Side-chain edits in a minibinder against Cmr5

The starting design is an 86-residue helical minibinder that sits against a mostly helical face of Cmr5, a CRISPR type III-B/RAMP module-associated protein from TACK group archaea. All structures and binding effects described here are computed predictions, not measurements.

Target sequence: MPEEVGSSGDEAALQKKAVEIAKRLLGRAHIPSEEEEGEREEESEITMTNLRNMLEAAIDCEKKDNWDLFGLRVLYIARKASSGDDLYYFVKNLLTEIKGFTQDSKERLKLARYILTSCIYLFNAYRKGLQDLVR

Starting binder: SKGFEKRMFKEIKEFFAEGGSPDFLEFVIEFEKKHYEDASKKFDEIFDELDKGEATYEDLMKVFDAFFETFEKEYLAFYAAKKAAQ

Folding the sequences together gives this model.
Amino acid sequence: MPEEVGSSGDEAALQKKAVEIAKRLLGRAHIPSEEEEGEREEESEITMTNLRNMLEAAIDCEKKDNWDLFGLRVLYIARKASSGDDLYYFVKNLLTEIKGFTQDSKERLKLARYILTSCIYLFNAYRKGLQDLVR
Amino acid sequence: SKGFEKRMFKEIKEFFAEGGSPDFLEFVIEFEKKHYEDASKKFDEIFDELDKGEATYEDLMKVFDAFFETFEKEYLAFYAAKKAAQ
């Protein structure tokens, strides 16, 4: 039976989904610890800078209600960052996860914002060796 | 390297083939028709200069940035025209 769910309940479910997706996306990538960073500089394509730039794109495109612009911007970020494919597959998987969830542009971009926010949180935790606590 | 622009456009189309709006894929196809030769020339030239040691990675990034600036600018014009027609 359909029942109108308060925005608080809908937001919590969406945020939980976003965390689950973020864990899958980052679980496929190597994220160097803070101790490794000085020894293996520039080996990882996924960086805090790239994640923040993609989050900014999600926020801007959400204001513009433009899913395709978001796709264009994250593809650009992925291909500018490196000749490797790690970030490209990260963004491709991000878009695929979101597209499988909803057809609505604003809902997609809201989910993208939540996923990328979660990615930033998890990225920082993984770098500090706290992956078991945030699993 | 040779054929970079061909692979780039193929990748762009594949990236948006599912889940991109029909209007966006239409735009991408027309953008490729319009810009393929110019992009081919510019990327062939910069990669040749890189192979000869006459250009830097920063120079390649400027060509890449200019391409994506044009792509986004023309998409936004296309989007605005489609929205105005509704």

On the binder's first helix, F15 nestles among target G71, L75, Y88, V91, K92 and L95, while E11 pairs with target R79. Binder S21 and F24 meet target D68. Along the binder's third helix, F64, F68, F71, Y75, L76 and Y79 cover a strip from target N66 to K80, and D65 and E72 form salt bridges with target K80 and R73.

Each mutant makes one edit to the parent sequence, the best binder so far, and is compared with it.

Mutant 1. Is it true that F16I binds more poorly than the parent sequence? Prediction: Yes, it does. F16, on the first helix, rests against target G71 and L72, whereas isoleucine finds no lasting contact. The branched side chain probably lacks the ring's reach.

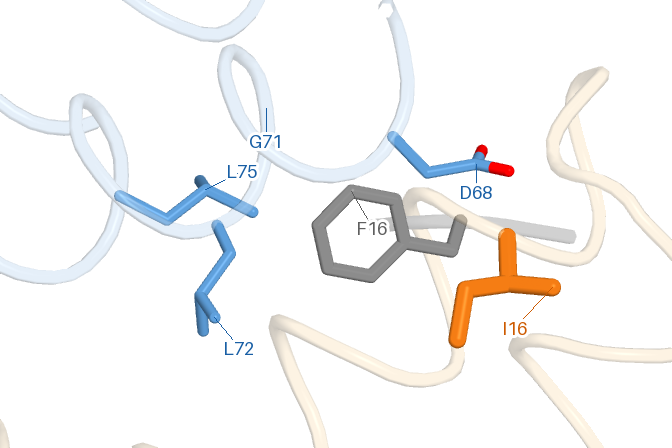
F16I near target D68, G71, L72 and L75, with the old side chain gray, the new one orange and target residues blue. Throughout, dashed lines are the polar contacts of just the one model drawn; the description keeps to bonds found in a majority of the models.

Mutant 2. Does F68V reduce affinity for the target? Prediction: Yes, affinity seems to fall sharply. The third-helix phenylalanine lies across target L72 and Y76. With valine, no reliable bound arrangement emerges, perhaps because it is too small to cover that patch.

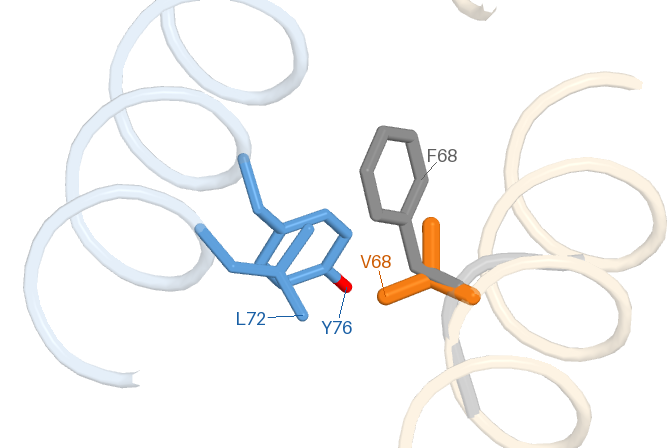
F68V with target L72 and Y76.

Mutant 3. Is E18K a better binder than the parent sequence? Prediction: No, it's far poorer. E18, on the first helix, hydrogen-bonds through its backbone to target K99, and the mutant cannot be placed with confidence. Lysine could make the same backbone bond, so repulsion from K99 is a possible but unconfirmed cause.

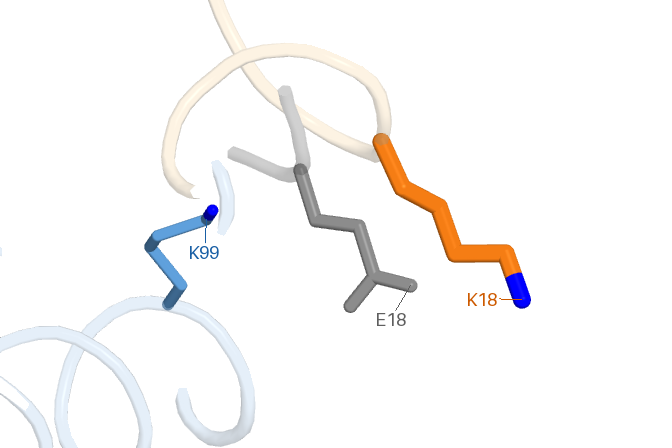
E18K with target K99.

Mutant 4. Does F64D bind more weakly than the parent sequence? Prediction: Yes, much more weakly. F64, on the third helix, lies against target Y76, R79 and K80. Aspartate trades that packing for a salt bridge with R79. The nonpolar stems of these basic residues seem to matter more here than their charges.

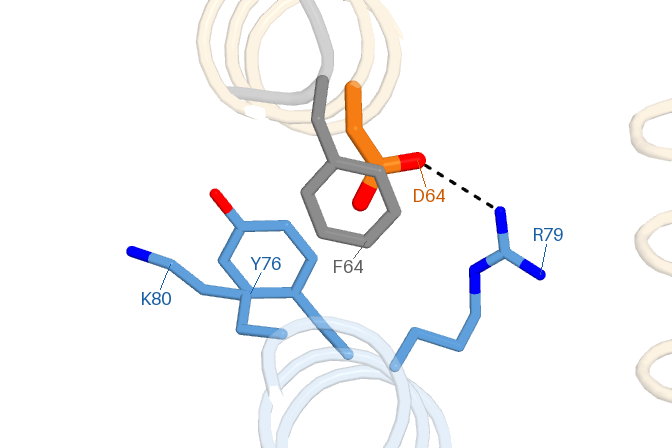
F64D with target Y76, R79 and K80.

Mutant 5. Does I12V lower affinity? Prediction: Yes, affinity seems to decrease. Either residue at this first-helix position only grazes target L75. Binder F15 loses contact with target G71, and binder E72 with target L72, so the larger isoleucine may help position other side chains.

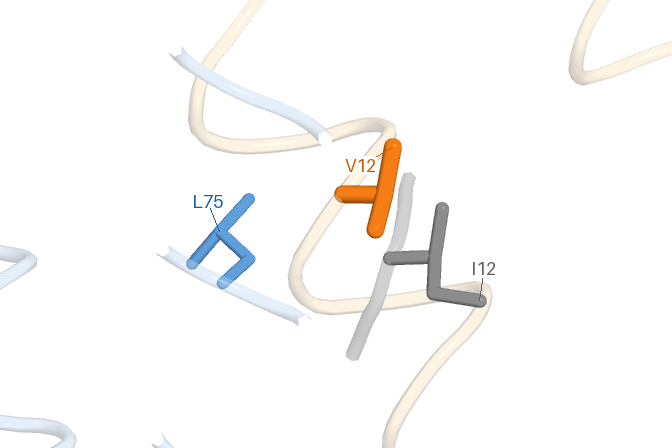
I12V with target L75.

Mutant 6. Does M61Y improve on the parent sequence? Prediction: No, it's a poorer binder. The third-helix methionine only brushes target K80. Tyrosine settles against that lysine, while binder E72 loses its packing with target L72. These small changes do not clearly explain the result.

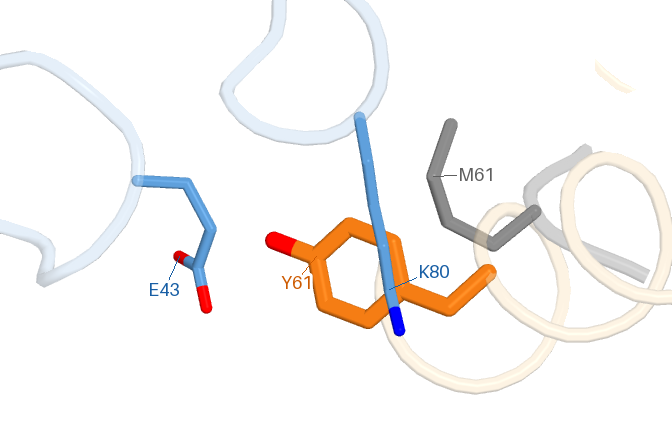
M61Y with target E43 and K80.

Mutant 7. Is F64K a weaker binder than the parent sequence? Prediction: Yes, by a wide margin. Lysine gives up the ring's packing and scarcely reaches target R79, and binder D65 switches its salt bridge from target K80 to R79. With both charges faring badly, loss of the hydrophobic ring is the likely common cause.

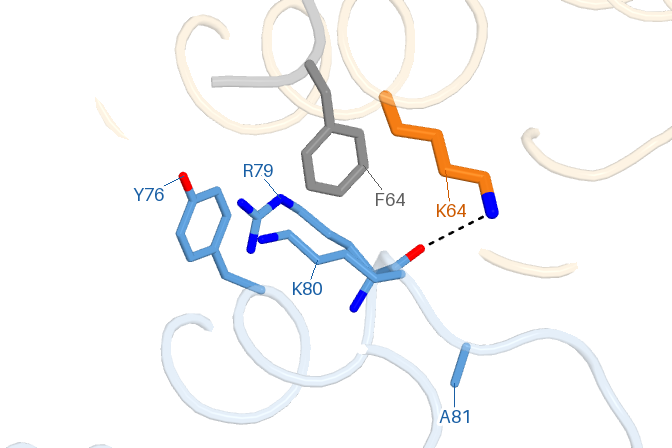
F64K with target Y76, R79, K80 and A81.

Mutant 8. Does L76G reduce affinity? Prediction: Yes, it seems to drop steeply. Binder L76 touches target L69, and the glycine version yields no dependable complex. Glycine removes the contacting side chain and may also loosen the third helix.

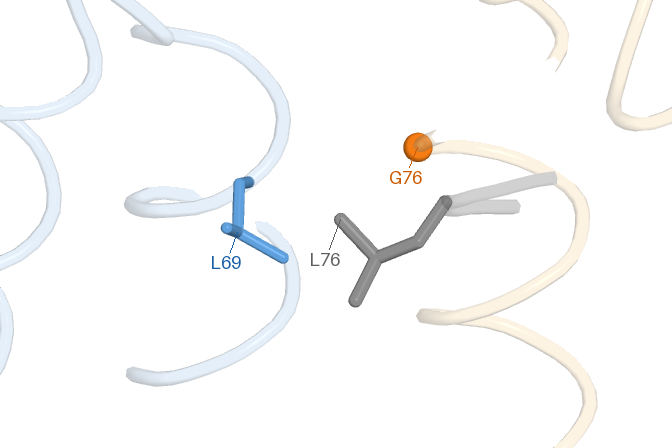
L76G with target L69.

Mutant 9. Is F68W a better binder than the parent sequence? Prediction: Yes, it's the better binder. Tryptophan keeps the contacts with target L72 and Y76 and extends to L75, while binder F24 gains contact with target L72. The larger ring system appears to fill this hydrophobic patch more fully. F68W joins the parent sequence.

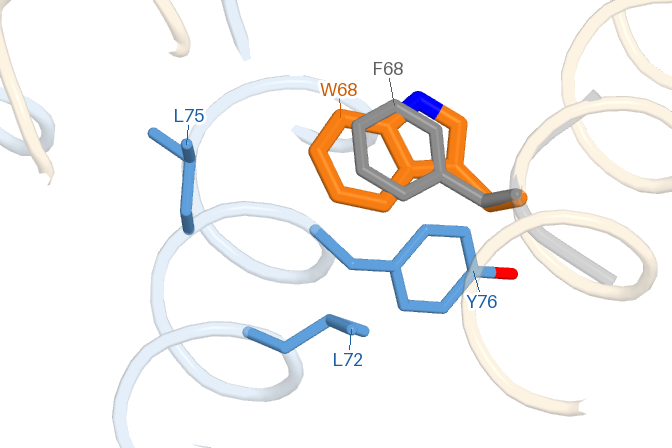
F68W with target L72, L75 and Y76.

Mutant 10. Is it true that E11P binds more poorly than the new parent sequence? Prediction: Yes, far more poorly. Proline still touches target Y88 but forfeits the salt bridge to R79, and binder F15 loses target Y88, V91 and K92. Proline probably distorts the first helix as well as removing a useful charge.

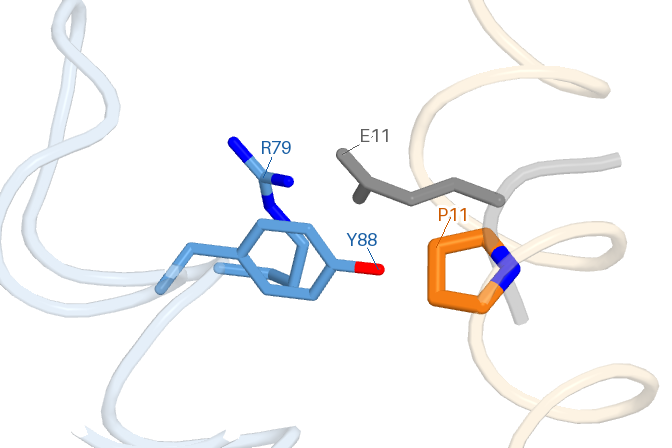
E11P with target R79 and Y88.

Mutant 11. Does F24Y cost the binder affinity? Prediction: Yes, seemingly a great deal. On the second helix, F24 touches target D68 and L72, but tyrosine keeps only D68. Binder F15 again loses target Y88, V91 and K92, suggesting that making room for the hydroxyl shifts the first helix.

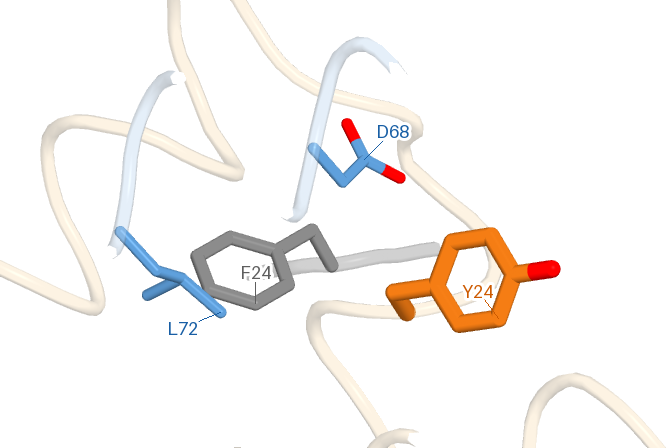
F24Y with target D68 and L72.

Mutant 12. Does F15Y bind better than the parent sequence? Prediction: No, it's a much poorer binder. Tyrosine retains target L75, K92 and L95 and adds hydrogen bonds with K92 and K99, but loses G71, Y88 and V91. The hydroxyl seems to draw the ring out of its hydrophobic seat.

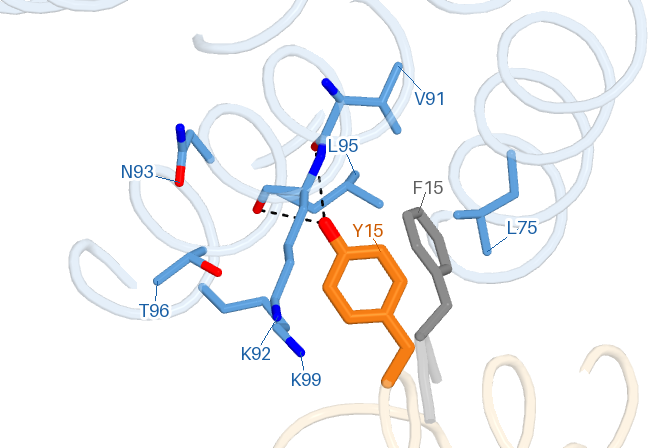
F15Y with target L75, V91, K92, L95 and K99.

Mutant 13. Does F15V bind more poorly than the parent sequence? Prediction: Yes, much more poorly. Of the target residues that surround phenylalanine, valine lies against only Y88. It is probably too short for the pocket, and a new backbone hydrogen bond to target K99 does not compensate.

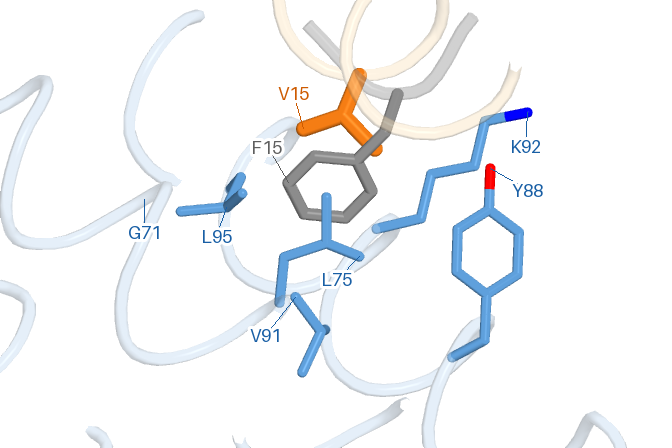
F15V with target G71, L75, Y88, V91, K92 and L95.

Mutant 14. Does F15L reduce affinity? Prediction: Yes, affinity seems to decrease. Leucine holds on to target L75, Y88, K92 and L95 but misses G71 and V91, and binder F16 loses target L72 and L75. Filling more of the pocket may explain why it suffers less than valine.

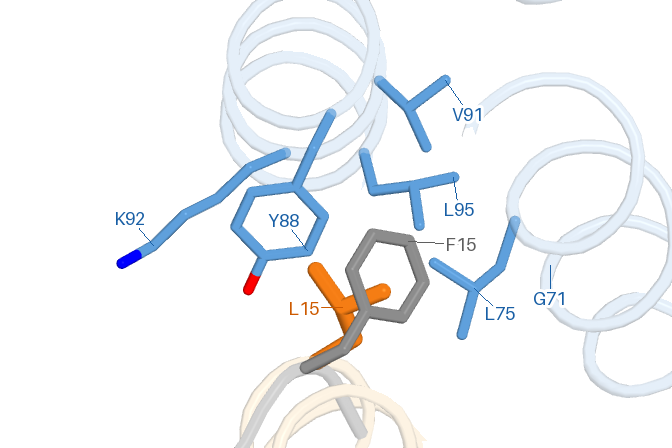
F15L with target G71, L75, Y88, V91, K92 and L95.

Mutant 15. Is F15S a stronger binder than the parent sequence? Prediction: No, it's far weaker. Serine replaces all of the ring's packing with just a backbone hydrogen bond to target K99. A small polar side chain presumably leaves the pocket unfilled.

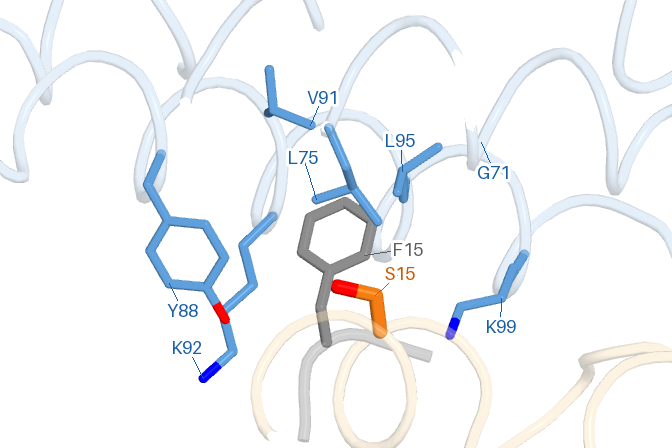
F15S with target G71, L75, Y88, V91, K92, L95 and K99.

Mutant 16. Is it true that W68I binds less well than the parent sequence? Prediction: Yes, far less well. Tryptophan spans target L72, L75 and Y76, whereas isoleucine leaves the binder's placement uncertain. Together with F68V, this suggests that the patch calls for a broad aromatic surface.

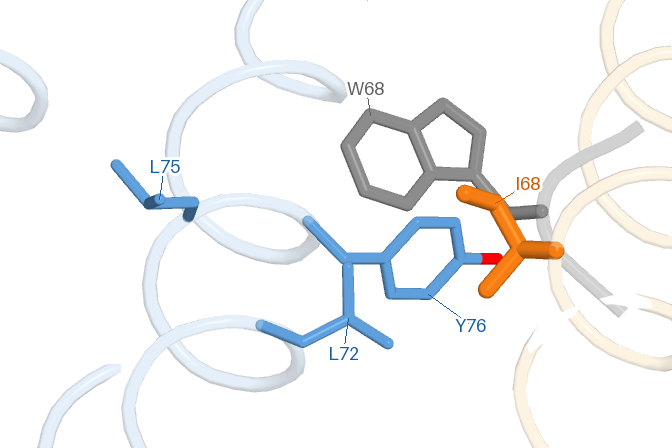
W68I with target L72, L75 and Y76.

Mutant 17. Does E72F lower affinity? Prediction: No, affinity seems steady. The third-helix glutamate touches target L69 and L72 and forms a salt bridge with R73. Phenylalanine keeps the leucine contacts and lies against target R73 and Y76, so added packing may offset the lost charge pair. The edit is not carried forward.

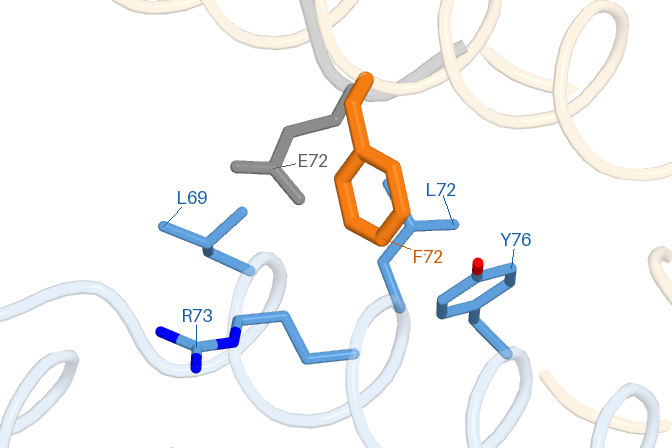
E72F with target L69, L72, R73 and Y76.

Mutant 18. Does G19F improve on the parent sequence? Prediction: Yes, it's the better binder. At the end of the first helix, glycine offers only a backbone hydrogen bond to target W67. Phenylalanine keeps that bond and reaches target K92, L95 and T96, apparently extending the packing around binder F15. G19F joins the parent sequence.

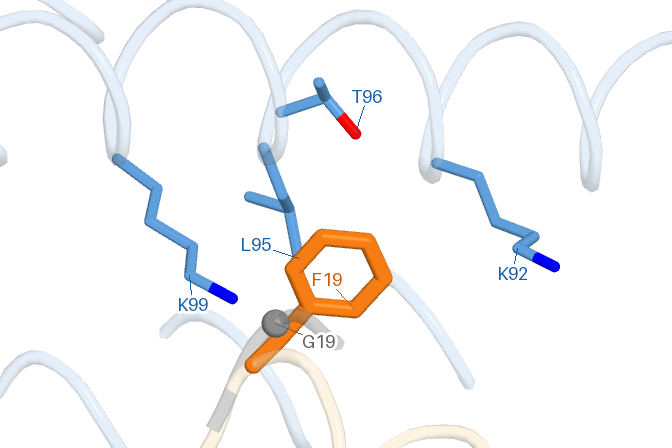
G19F with target K92, L95, T96 and K99.

Mutant 19. Does G20Y bind more poorly than the updated parent sequence? Prediction: Yes, far more poorly. The loop glycine just skims target D68. Tyrosine contacts target W67, D68, G71 and L95 and adds hydrogen bonds, but binder F19 and S21 lose their backbone bonds to target W67 and D68. The loop may need a shape that glycine adopts more easily.

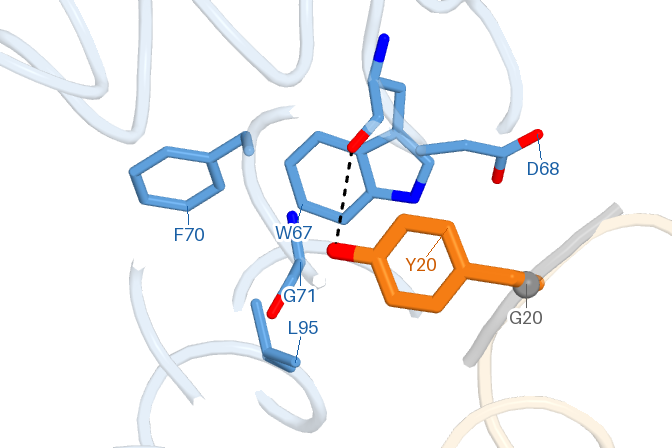
G20Y with target W67, D68, F70, G71 and L95.

The best design overall is F68W/G19F. It is predicted to bind far better than the starting design, with a confidently modelled interface.

Final binder: SKGFEKRMFKEIKEFFAEFGSPDFLEFVIEFEKKHYEDASKKFDEIFDELDKGEATYEDLMKVFDAFWETFEKEYLAFYAAKKAAQ

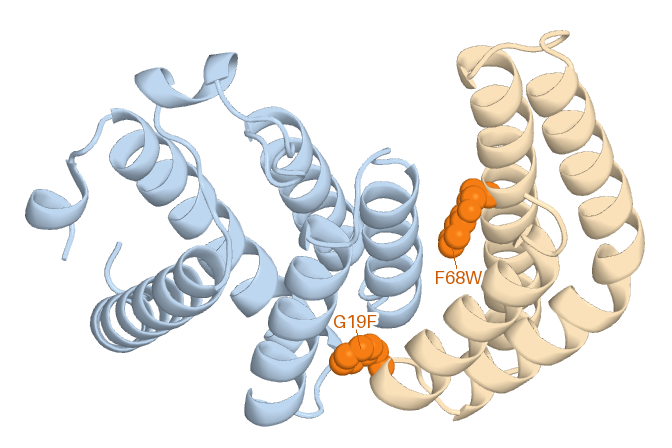
The whole final complex, with the target pale blue, the binder pale orange and the F68W/G19F side chains as orange spheres.

The predictions favor a binder that covers this face of Cmr5 with well-fitted aromatic rings. On the binder's first helix, that means phenylalanine at 15 for the pocket around target L75 and V91, with more phenylalanines at 16 and 19. They also favor binder F24 beside target L72, F64 against the stems of target R79 and K80, and W68 across target L72, L75 and Y76. Around this core, they prefer a binder with glutamate at 11 and 18 near the target's positive charges, I12, M61 and L76 as nonpolar support, and glycine at 20. Binder position 72 accepts either glutamate or phenylalanine.

They disfavor shrinking the core rings, adding a hydroxyl at 15 or 24, putting a charge at 64 or reversing the one at 18, placing helix breakers at 11 or 76, and crowding the loop at 20. Extra bulk is favored where it reaches nearby nonpolar surface and leaves the existing packing and backbone hydrogen bonds intact.